The target is a nucleotidyltransferase-like domain-containing protein from Bacillaceae; the sequence shown may be one domain of it.

Target: MDNFVRTLYQERASQPSTLGVLLIENTDQLLATTDTFDLIIFIISTDEEKDLYLKHYYYEEKKLALYMVNNKKLNEWLMAGSNRRIYDWLLNGKILFDRNDFVHQLIQDLKDFPFHERKLKIGLEFAKLIRRYTDGKKLYEQKHLFDAYNHVIHSLHHLARLSLIEKGFQPEVTVWDQVKSIEPEIYKVYEELINSGEPLKKRLDLLFLASEFFIHMRTDLGSSHLLEVLDKKLKWSIQDIVEEEELKLYSIDIFALLEYLVDKGFLHIVLEESKGKKIYHRYYTTKNI

The binder is a small protein of 86 residues that meets the target through two helices.

Starting binder: MKKKKEKKKRSIKLMLKLLKLFEKSFPKWLERREYTFEREIRYARNPEERKKARERFKRNPGIQVEFLEELLRKFKKKLDKAREEA

Backbone model:
Amino acid sequence: MDNFVRTLYQERASQPSTLGVLLIENTDQLLATTDTFDLIIFIISTDEEKDLYLKHYYYEEKKLALYMVNNKKLNEWLMAGSNRRIYDWLLNGKILFDRNDFVHQLIQDLKDFPFHERKLKIGLEFAKLIRRYTDGKKLYEQKHLFDAYNHVIHSLHHLARLSLIEKGFQPEVTVWDQVKSIEPEIYKVYEELINSGEPLKKRLDLLFLASEFFIHMRTDLGSSHLLEVLDKKLKWSIQDIVEEEELKLYSIDIFALLEYLVDKGFLHIVLEESKGKKIYHRYYTTKNI
Amino acid sequence: MKKKKEKKKRSIKLMLKLLKLFEKSFPKWLERREYTFEREIRYARNPEERKKARERFKRNPGIQVEFLEELLRKFKKKLDKAREEA
Repeated sequence: MDNFVRTLYQERASQPSTLGVLLIENTDQLLATTDTFDLIIFIISTDEEKDLYLKHYYYEEKKLALYMVNNKKLNEWLMAGSNRRIYDWLLNGKILFDRNDFVHQLIQDLKDFPFHERKLKIGLEFAKLIRRYTDGKKLYEQKHLFDAYNHVIHSLHHLARLSLIEKGFQPEVTVWDQVKSIEPEIYKVYEELINSGEPLKKRLDLLFLASEFFIHMRTDLGSSHLLEVLDKKLKWSIQDIVEEEELKLYSIDIFALLEYLVDKGFLHIVLEESKGKKIYHRYYTTKNI
Repeated sequence: MKKKKEKKKRSIKLMLKLLKLFEKSFPKWLERREYTFEREIRYARNPEERKKARERFKRNPGIQVEFLEELLRKFKKKLDKAREEA
């Protein structure tokens, strides 16, 4: 096994583009992080031809997965939460190769969790929370109770992650274990409503009310990054917003967040009439007009 | 009949537990709001960013207080309805 692992990564580790190689082993203590694979080989590279390269192997009755990412994909995983396991891989993985302390410095930077990086990550997680909450609430009002339940539970997952990020903690795979010790009030609300013997409709009613409370307590902080970017211009079309580099990681979650902020008075709409049609173009602004 | 009364008692108890949890959460939110403001001032890149941060800090509590009042009104309405049906 060790010779096979070395064979898989050794050629790549010799390449100037390779920044680091980690080995993640499936142990009893890390059971939820390896997608049923016995070993994960995680490679960080400066290679720009592919953002993500994947290969699966079977050897000596073990399943192995090789992941290779560039800086763009790594940033997407770390900031947008598109691979929730990435932080656990970095913290718990065995470093097999580390060019100029790149991996050690990356881990230290993640633990320090500076305010600027925290503010963006808070915004991204808040946008996901808002979209799930909004979609779930609409489904509930349309009496699609099971789908509403699914969405509000996903929104609570984002709230759990968000509450940790606010306090300077990186969310781990077992997010509710962290929340239990760090934000016990949120954990308790989740526990009481999930385990309640009340009918689903009543539980959903209270889940949406509780979510609404926690969302509003976080709207100032959760909107801070977006509003700071939008302060740079007098008004923004939706095309301007989706093309803005600082906002690209919001992806499809930006739309619900923008409308939520308009509804709550943090953001305003400018209407401009289209010639001869009584049709109005809709623009966003942070300025009181 | 007994089943309905016990169900409504559990519903009221659950709502009161939630209210208590919201009450405990509010001071922590205030602390984080102040912490965030202090960091925004400290790490502002220029005077304009500092001014914007001060304006947001001043303006945003009013919006959030108004929201909390509406939320508590909604909660009270649900609680009162549950009591009337008991």

The site on the target is mostly helical. Its middle is greasy, with V189, L193, L206, L209, A210, F213, F214 and M217. Charged residues surround this patch: E185, E192, D205, E212 and D220 are acidic, while K119, K202 and K264 are basic. On the binder, helix 1 carried L14, L18, F22 and W29 to the site, and helix 2 carried N60, I63, F67, L68 and L71.

Nothing was measured in a laboratory: the structures and the effects on binding described here all came from a structure prediction model.

## L18D, R33F, I63Y, K74R

In the starting binder, L18 on helix 1 lay against the target's V189, L193 and L206, and R33 formed a salt bridge with D220. On helix 2, I63 touched F266 and K74 paired with E212. The mutant ranked worse than the starting binder, which remained the working design. The new side chains had no reliable placement. One likely factor is the acidic D18 facing a greasy part of the target, though the substitutions were not separated.

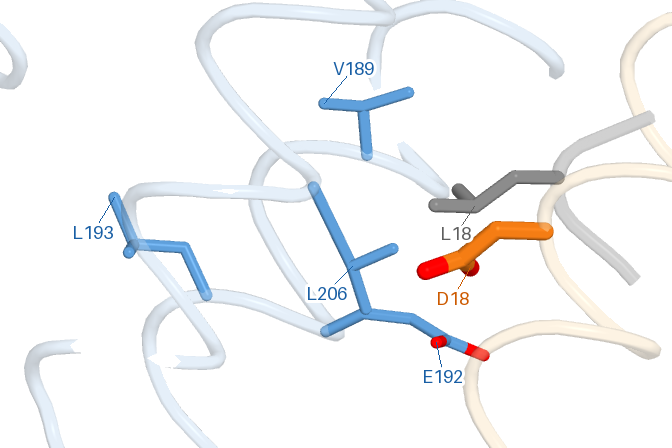
L18D, with the old side chain in gray, the new one in orange and the target's V189, E192, L193 and L206 in blue. Dashes in these pictures mark polar contacts in a single prediction; the discussion ignores those that don't recur across predictions.

## K17R, L18I, R33K, R56K

K17 lay along the target's E192 and formed a salt bridge with it. L18 and R33 had the contacts already described, and R56 on helix 2 only grazed D231. Predicted affinity was lower, and the working design did not change. All four substitutions kept the general character of the side chain, and the model placed none of the new ones dependably, so the contacts do not explain the result.

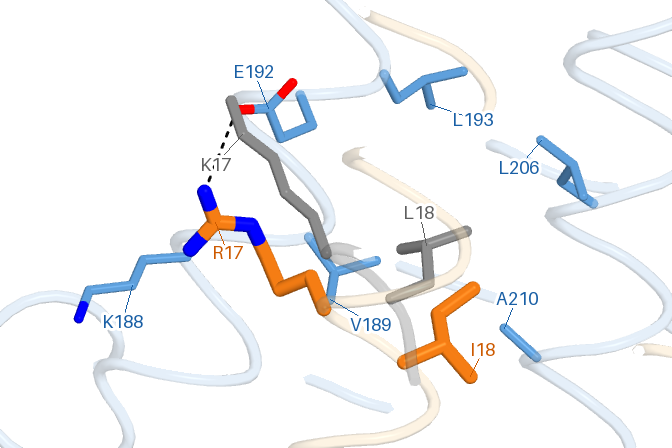
L18I and K17R, with the target's K188, V189, E192, L193, L206 and A210.

## L14Y, N60H

L14, near the start of helix 1, rested on the target's L193 and L206. N60 on helix 2 hydrogen-bonded to D220 and touched F266. Together the two substitutions were predicted to be harmful, and neither was kept. No trustworthy position emerged for Y14 or H60. Tyrosine is larger and more polar than leucine and may have suited the L193 and L206 surface less well, but H60 could also have contributed.

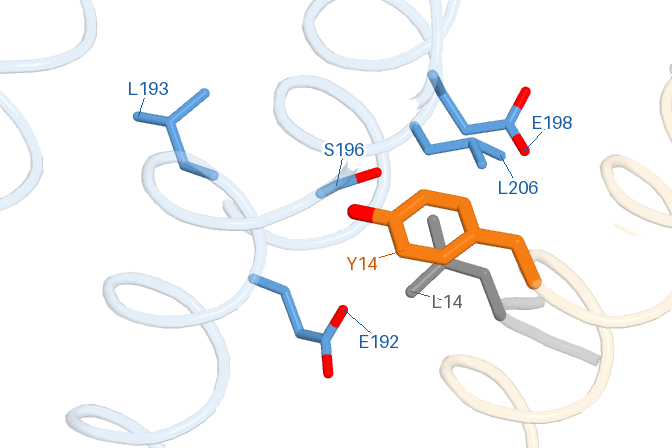
L14Y, with the target's E192, L193, S196, E198 and L206.

## L14R, K52E

Here L14 was replaced again, this time together with K52, a helix 2 residue that came only marginally near the target's D231. This was a poorer predicted binder than the working design, which stayed in place. Neither new side chain could be placed with confidence. A charged arginine is a doubtful partner for L193 and L206, although the charge reversal at position 52 may also have mattered.

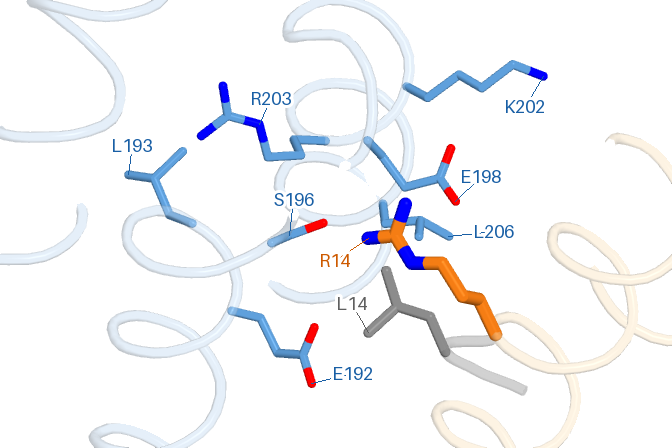
L14R, with the target's E192, L193, S196, E198, K202, R203 and L206.

## L18I, F22L

L18 still covered the target's V189, L193 and L206. One turn along helix 1, F22 sat against A210, F213 and F214. The mutant ranked far better, and both substitutions were carried forward. I18 kept V189 and L193 but gave up L206, while L22 held all three of the old partners of F22. Elsewhere, the binder's L72 gained contact with F213, and R32 lost E166. The smaller leucine may have fitted more easily beside the two target phenylalanines, but the pair was not tested apart.

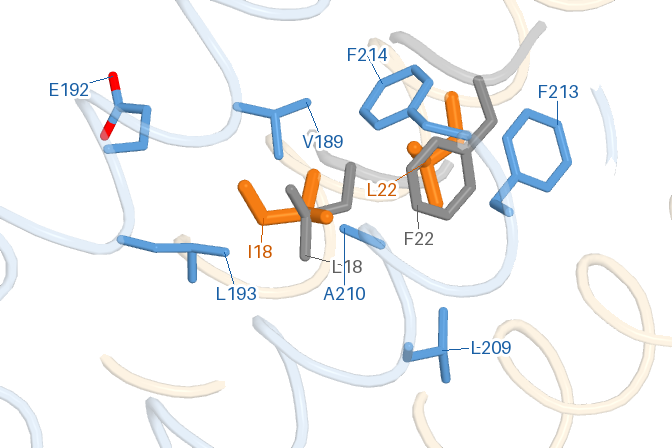
F22L and L18I, with the target's V189, E192, L193, L209, A210, F213 and F214.

## I18E, E40K

I18 now lay on the target's V189 and L193, and E40, farther along helix 1, touched F115. Predicted affinity was much lower with this pair, so I18 and E40 were retained. The model settled on no clear position for either new side chain. A negative charge facing V189 and L193 is a plausible cause, with the share due to E40K unknown.

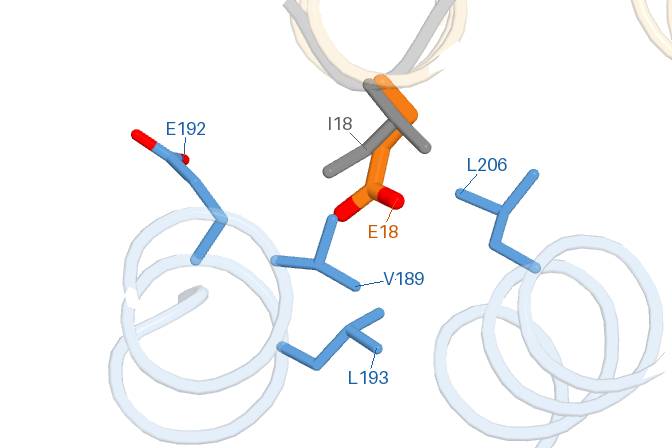
I18E, with the target's V189, E192, L193 and L206.

## R10A, L72V

R10, near the start of helix 1, formed a salt bridge with the target's E198, and L72 on helix 2 rested on F213. The mutant was a poorer predicted binder, and the working design carried on unchanged. A10 and V72 scarcely reached their old partners, and the binder's K7 lost its contact with P199. Both new side chains are shorter, which probably explains the weakened contacts.

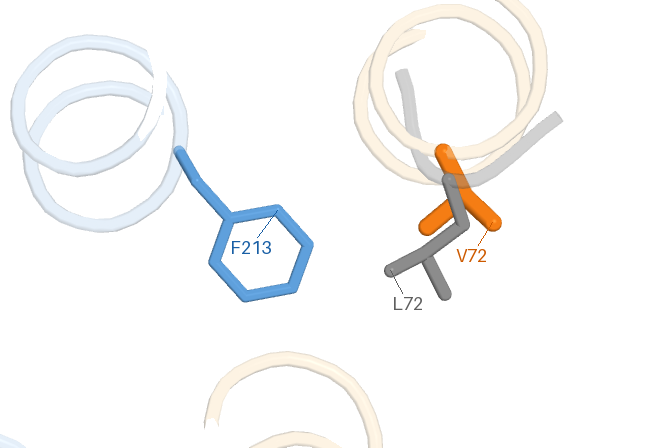
L72V, with the target's F213.

## I63V, F67D

In the working design I63 only brushed the target's H216, whereas F67, one turn further along helix 2, lay against E212 and H216. The two substitutions were predicted to be helpful and were carried forward. V63 touched H216 and D220, and its backbone hydrogen-bonded to D220. D67 made no lasting contact. The closer approach at position 63 may have helped; the contacts do not show why losing F67 was tolerated.

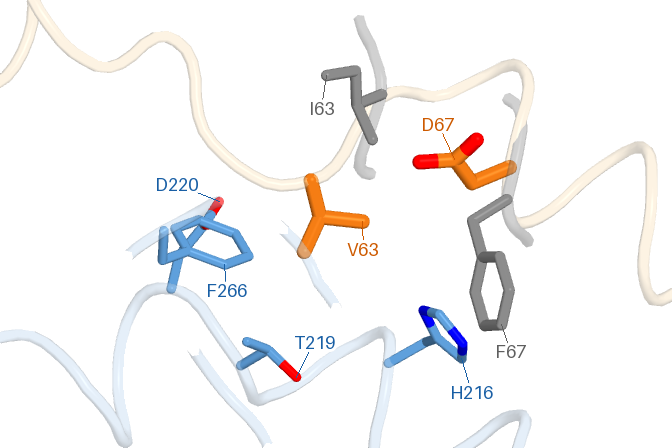
I63V and F67D, with the old binder laid onto the new pose and the target's H216, T219, D220 and F266.

## S11E, W29F, P61Q, L71V

S11 hydrogen-bonded to the target's K202. W29 lay on M217 and hydrogen-bonded to its backbone, L71 covered E212, F213 and H216, and P61 had no firm contact. This mutant ranked better, and all four substitutions joined the working design. E11 formed a salt bridge with K202, despite lying near the like-charged E198. F29 kept M217 but lost the hydrogen bond, V71 exchanged H216 for L209, and Q61 remained without a partner. The new charge pairing at K202 is one likely benefit, though it was not isolated.

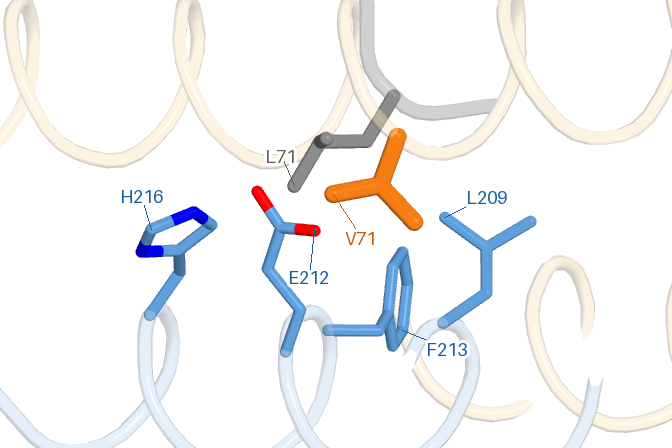
L71V, with the target's L209, E212, F213 and H216.

## I18L, D67Q

I18 touched the target's V189, E192 and L193. D67 had by now settled beside H216 and formed a salt bridge with K264. The mutant ranked about the same, and the working design kept I18 and D67. L18 regained L206 but lost E192. Q67 hydrogen-bonded to H216 and to the backbone of K264. One set of polar contacts seems to have stood in for another at position 67, which may be why the change was harmless.

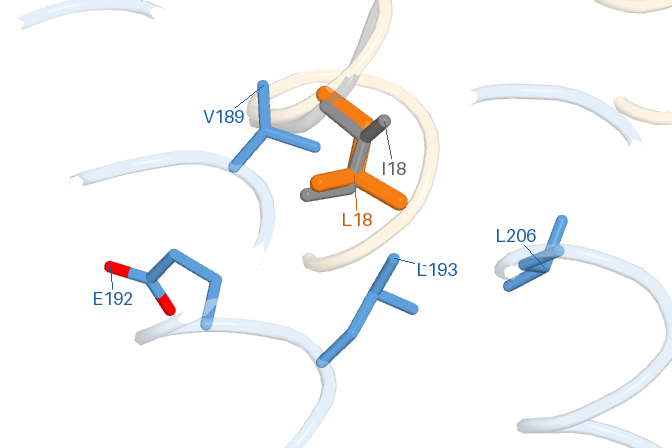
I18L, with the target's V189, E192, L193 and L206.

## F29W, A44Y, N60M

F29 rested on the target's M217, and A44, in the loop between the helices, touched nothing firmly. N60 hydrogen-bonded to D220 and also met F266. Predicted affinity was higher, and the three substitutions were carried forward. W29 recovered the hydrogen bond to the backbone of M217, Y44 hydrogen-bonded to K119 and E228, and M60 reached T219, D220, L227 and F266. Broader contact probably outweighed the lost hydrogen bond of N60, but no single substitution can claim the gain.

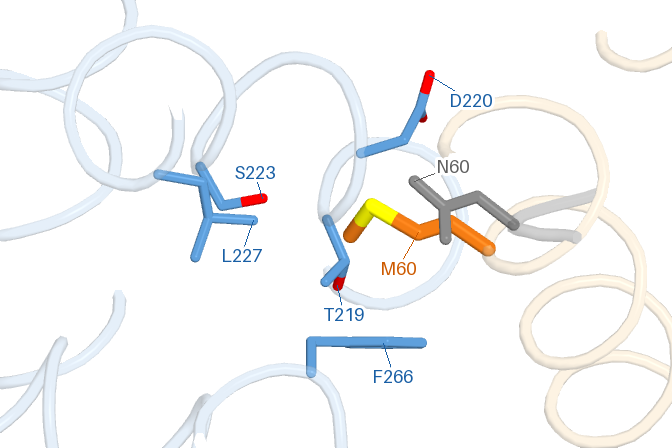
N60M, with the target's T219, D220, S223, L227 and F266.

## A53L, K74R

A53 on helix 2 had no settled contact. K74 touched the target's L209 and formed a salt bridge with E212. Taken together, these substitutions were predicted to be harmless, and the working design was left as it was. L53 met E228, while R74 kept the salt bridge but lost L209. Arginine preserves the positive charge of lysine, which fits the small effect.

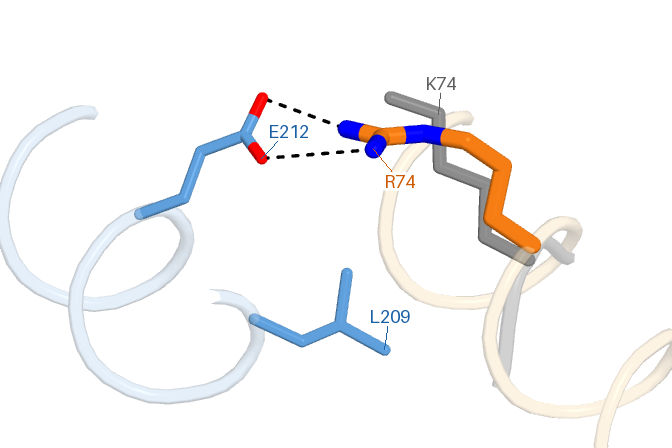
K74R, with the target's L209 and E212.

## R10F, L22E

R10 now only skimmed the target's E198, and L22 lay against F213 and F214. The result was a much poorer predicted binder, and neither substitution was kept. F10 touched S196 and E198, and E22 still met both phenylalanines, but the binder's L14 lost S196 and L206. The likeliest problem is a charged side chain held against greasy aromatic rings, though R10F was not tested separately.

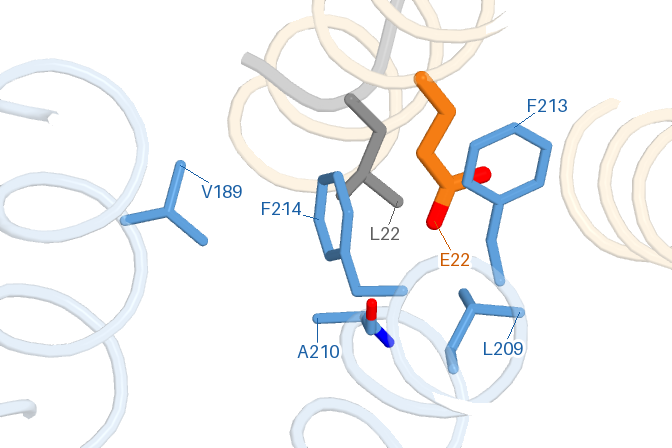
L22E, with the target's V189, L209, A210, F213 and F214.

## W29F, R33K

W29 both covered the target's M217 and hydrogen-bonded to its backbone. R33 formed a salt bridge with D220 and touched L221. The pair ranked worse, so W29 and R33 stayed. F29 kept only the contact with M217, and K33 held the salt bridge but lost L221. The missing hydrogen bond may be part of the cause; when W29F appeared earlier in a better-ranked mutant, its companions could have masked that cost.

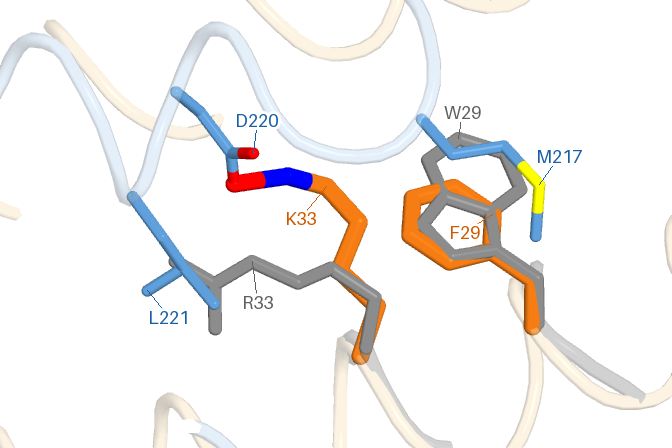
R33K and W29F, with the target's M217, D220 and L221.

## R10H, L14I

R10 still had only a fleeting contact with the target's E198, while L14 met E192, L193, S196 and L206. Predicted affinity was essentially unchanged, and neither substitution was adopted. H10 hydrogen-bonded to the backbone of S196. I14 touched E192, S196 and E198 but gave up L193 and L206. The new polar contact may have balanced the lost greasy ones.

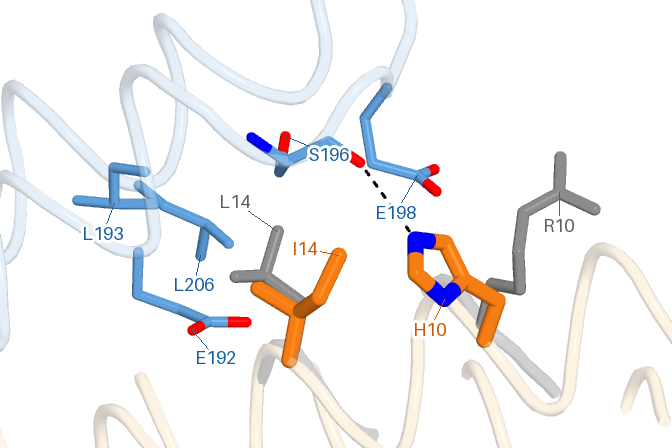
L14I and R10H, with the target's E192, L193, S196, E198 and L206.

## The final design

The best predicted binder was the mutant that brought in F29W, A44Y and N60M. It ranked far better than the starting binder, from which it differs by S11E, L18I, F22L, A44Y, N60M, P61Q, I63V, F67D and L71V; position 29 is tryptophan again.

Final binder: MKKKKEKKKREIKLMLKILKLLEKSFPKWLERREYTFEREIRYYRNPEERKKARERFKRMQGVQVEDLEEVLRKFKKKLDKAREEA

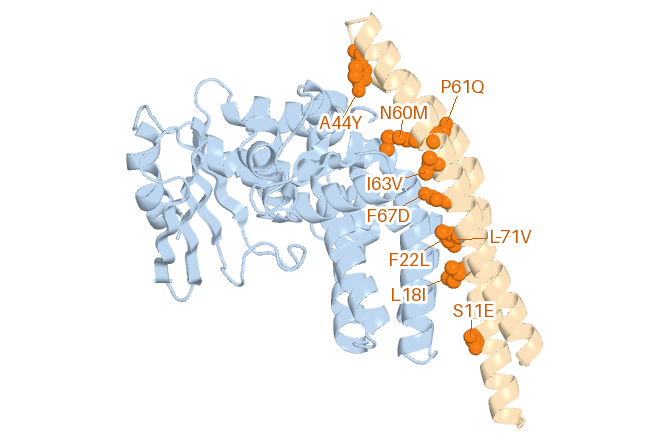
The whole final complex, with the target in pale blue, the binder in pale orange and the side chains that differ from the start as orange spheres.

## What this target wants from a binder

The predictions favor a greasy stripe on helix 1. Position 14 suits leucine, with isoleucine tolerated; tyrosine and arginine there appeared only in worse mutants. Position 18 accepts isoleucine or leucine, while both acidic replacements accompanied losses. Position 22 faces the target's F213 and F214, where leucine looks suitable and glutamate risky. On helix 2, valine at 71 and leucine at 72 continue this contact.

Around the stripe, polar groups should match their partners. Glutamate at 11 can pair with K202, arginine at 33 with D220, and lysine or arginine at 74 with E212. Tryptophan at 29 adds a hydrogen bond to the backbone of M217. Position 67 tolerates aspartate or glutamine near H216 and K264. Methionine at 60 and tyrosine at 44 extend the contact, though their separate value is unknown.

What to avoid is charge facing the greasy patch, and side chains too short to reach their partners. Most substitutions were tested in company, so these are leanings rather than rules, and whether any of these designs binds remains unknown.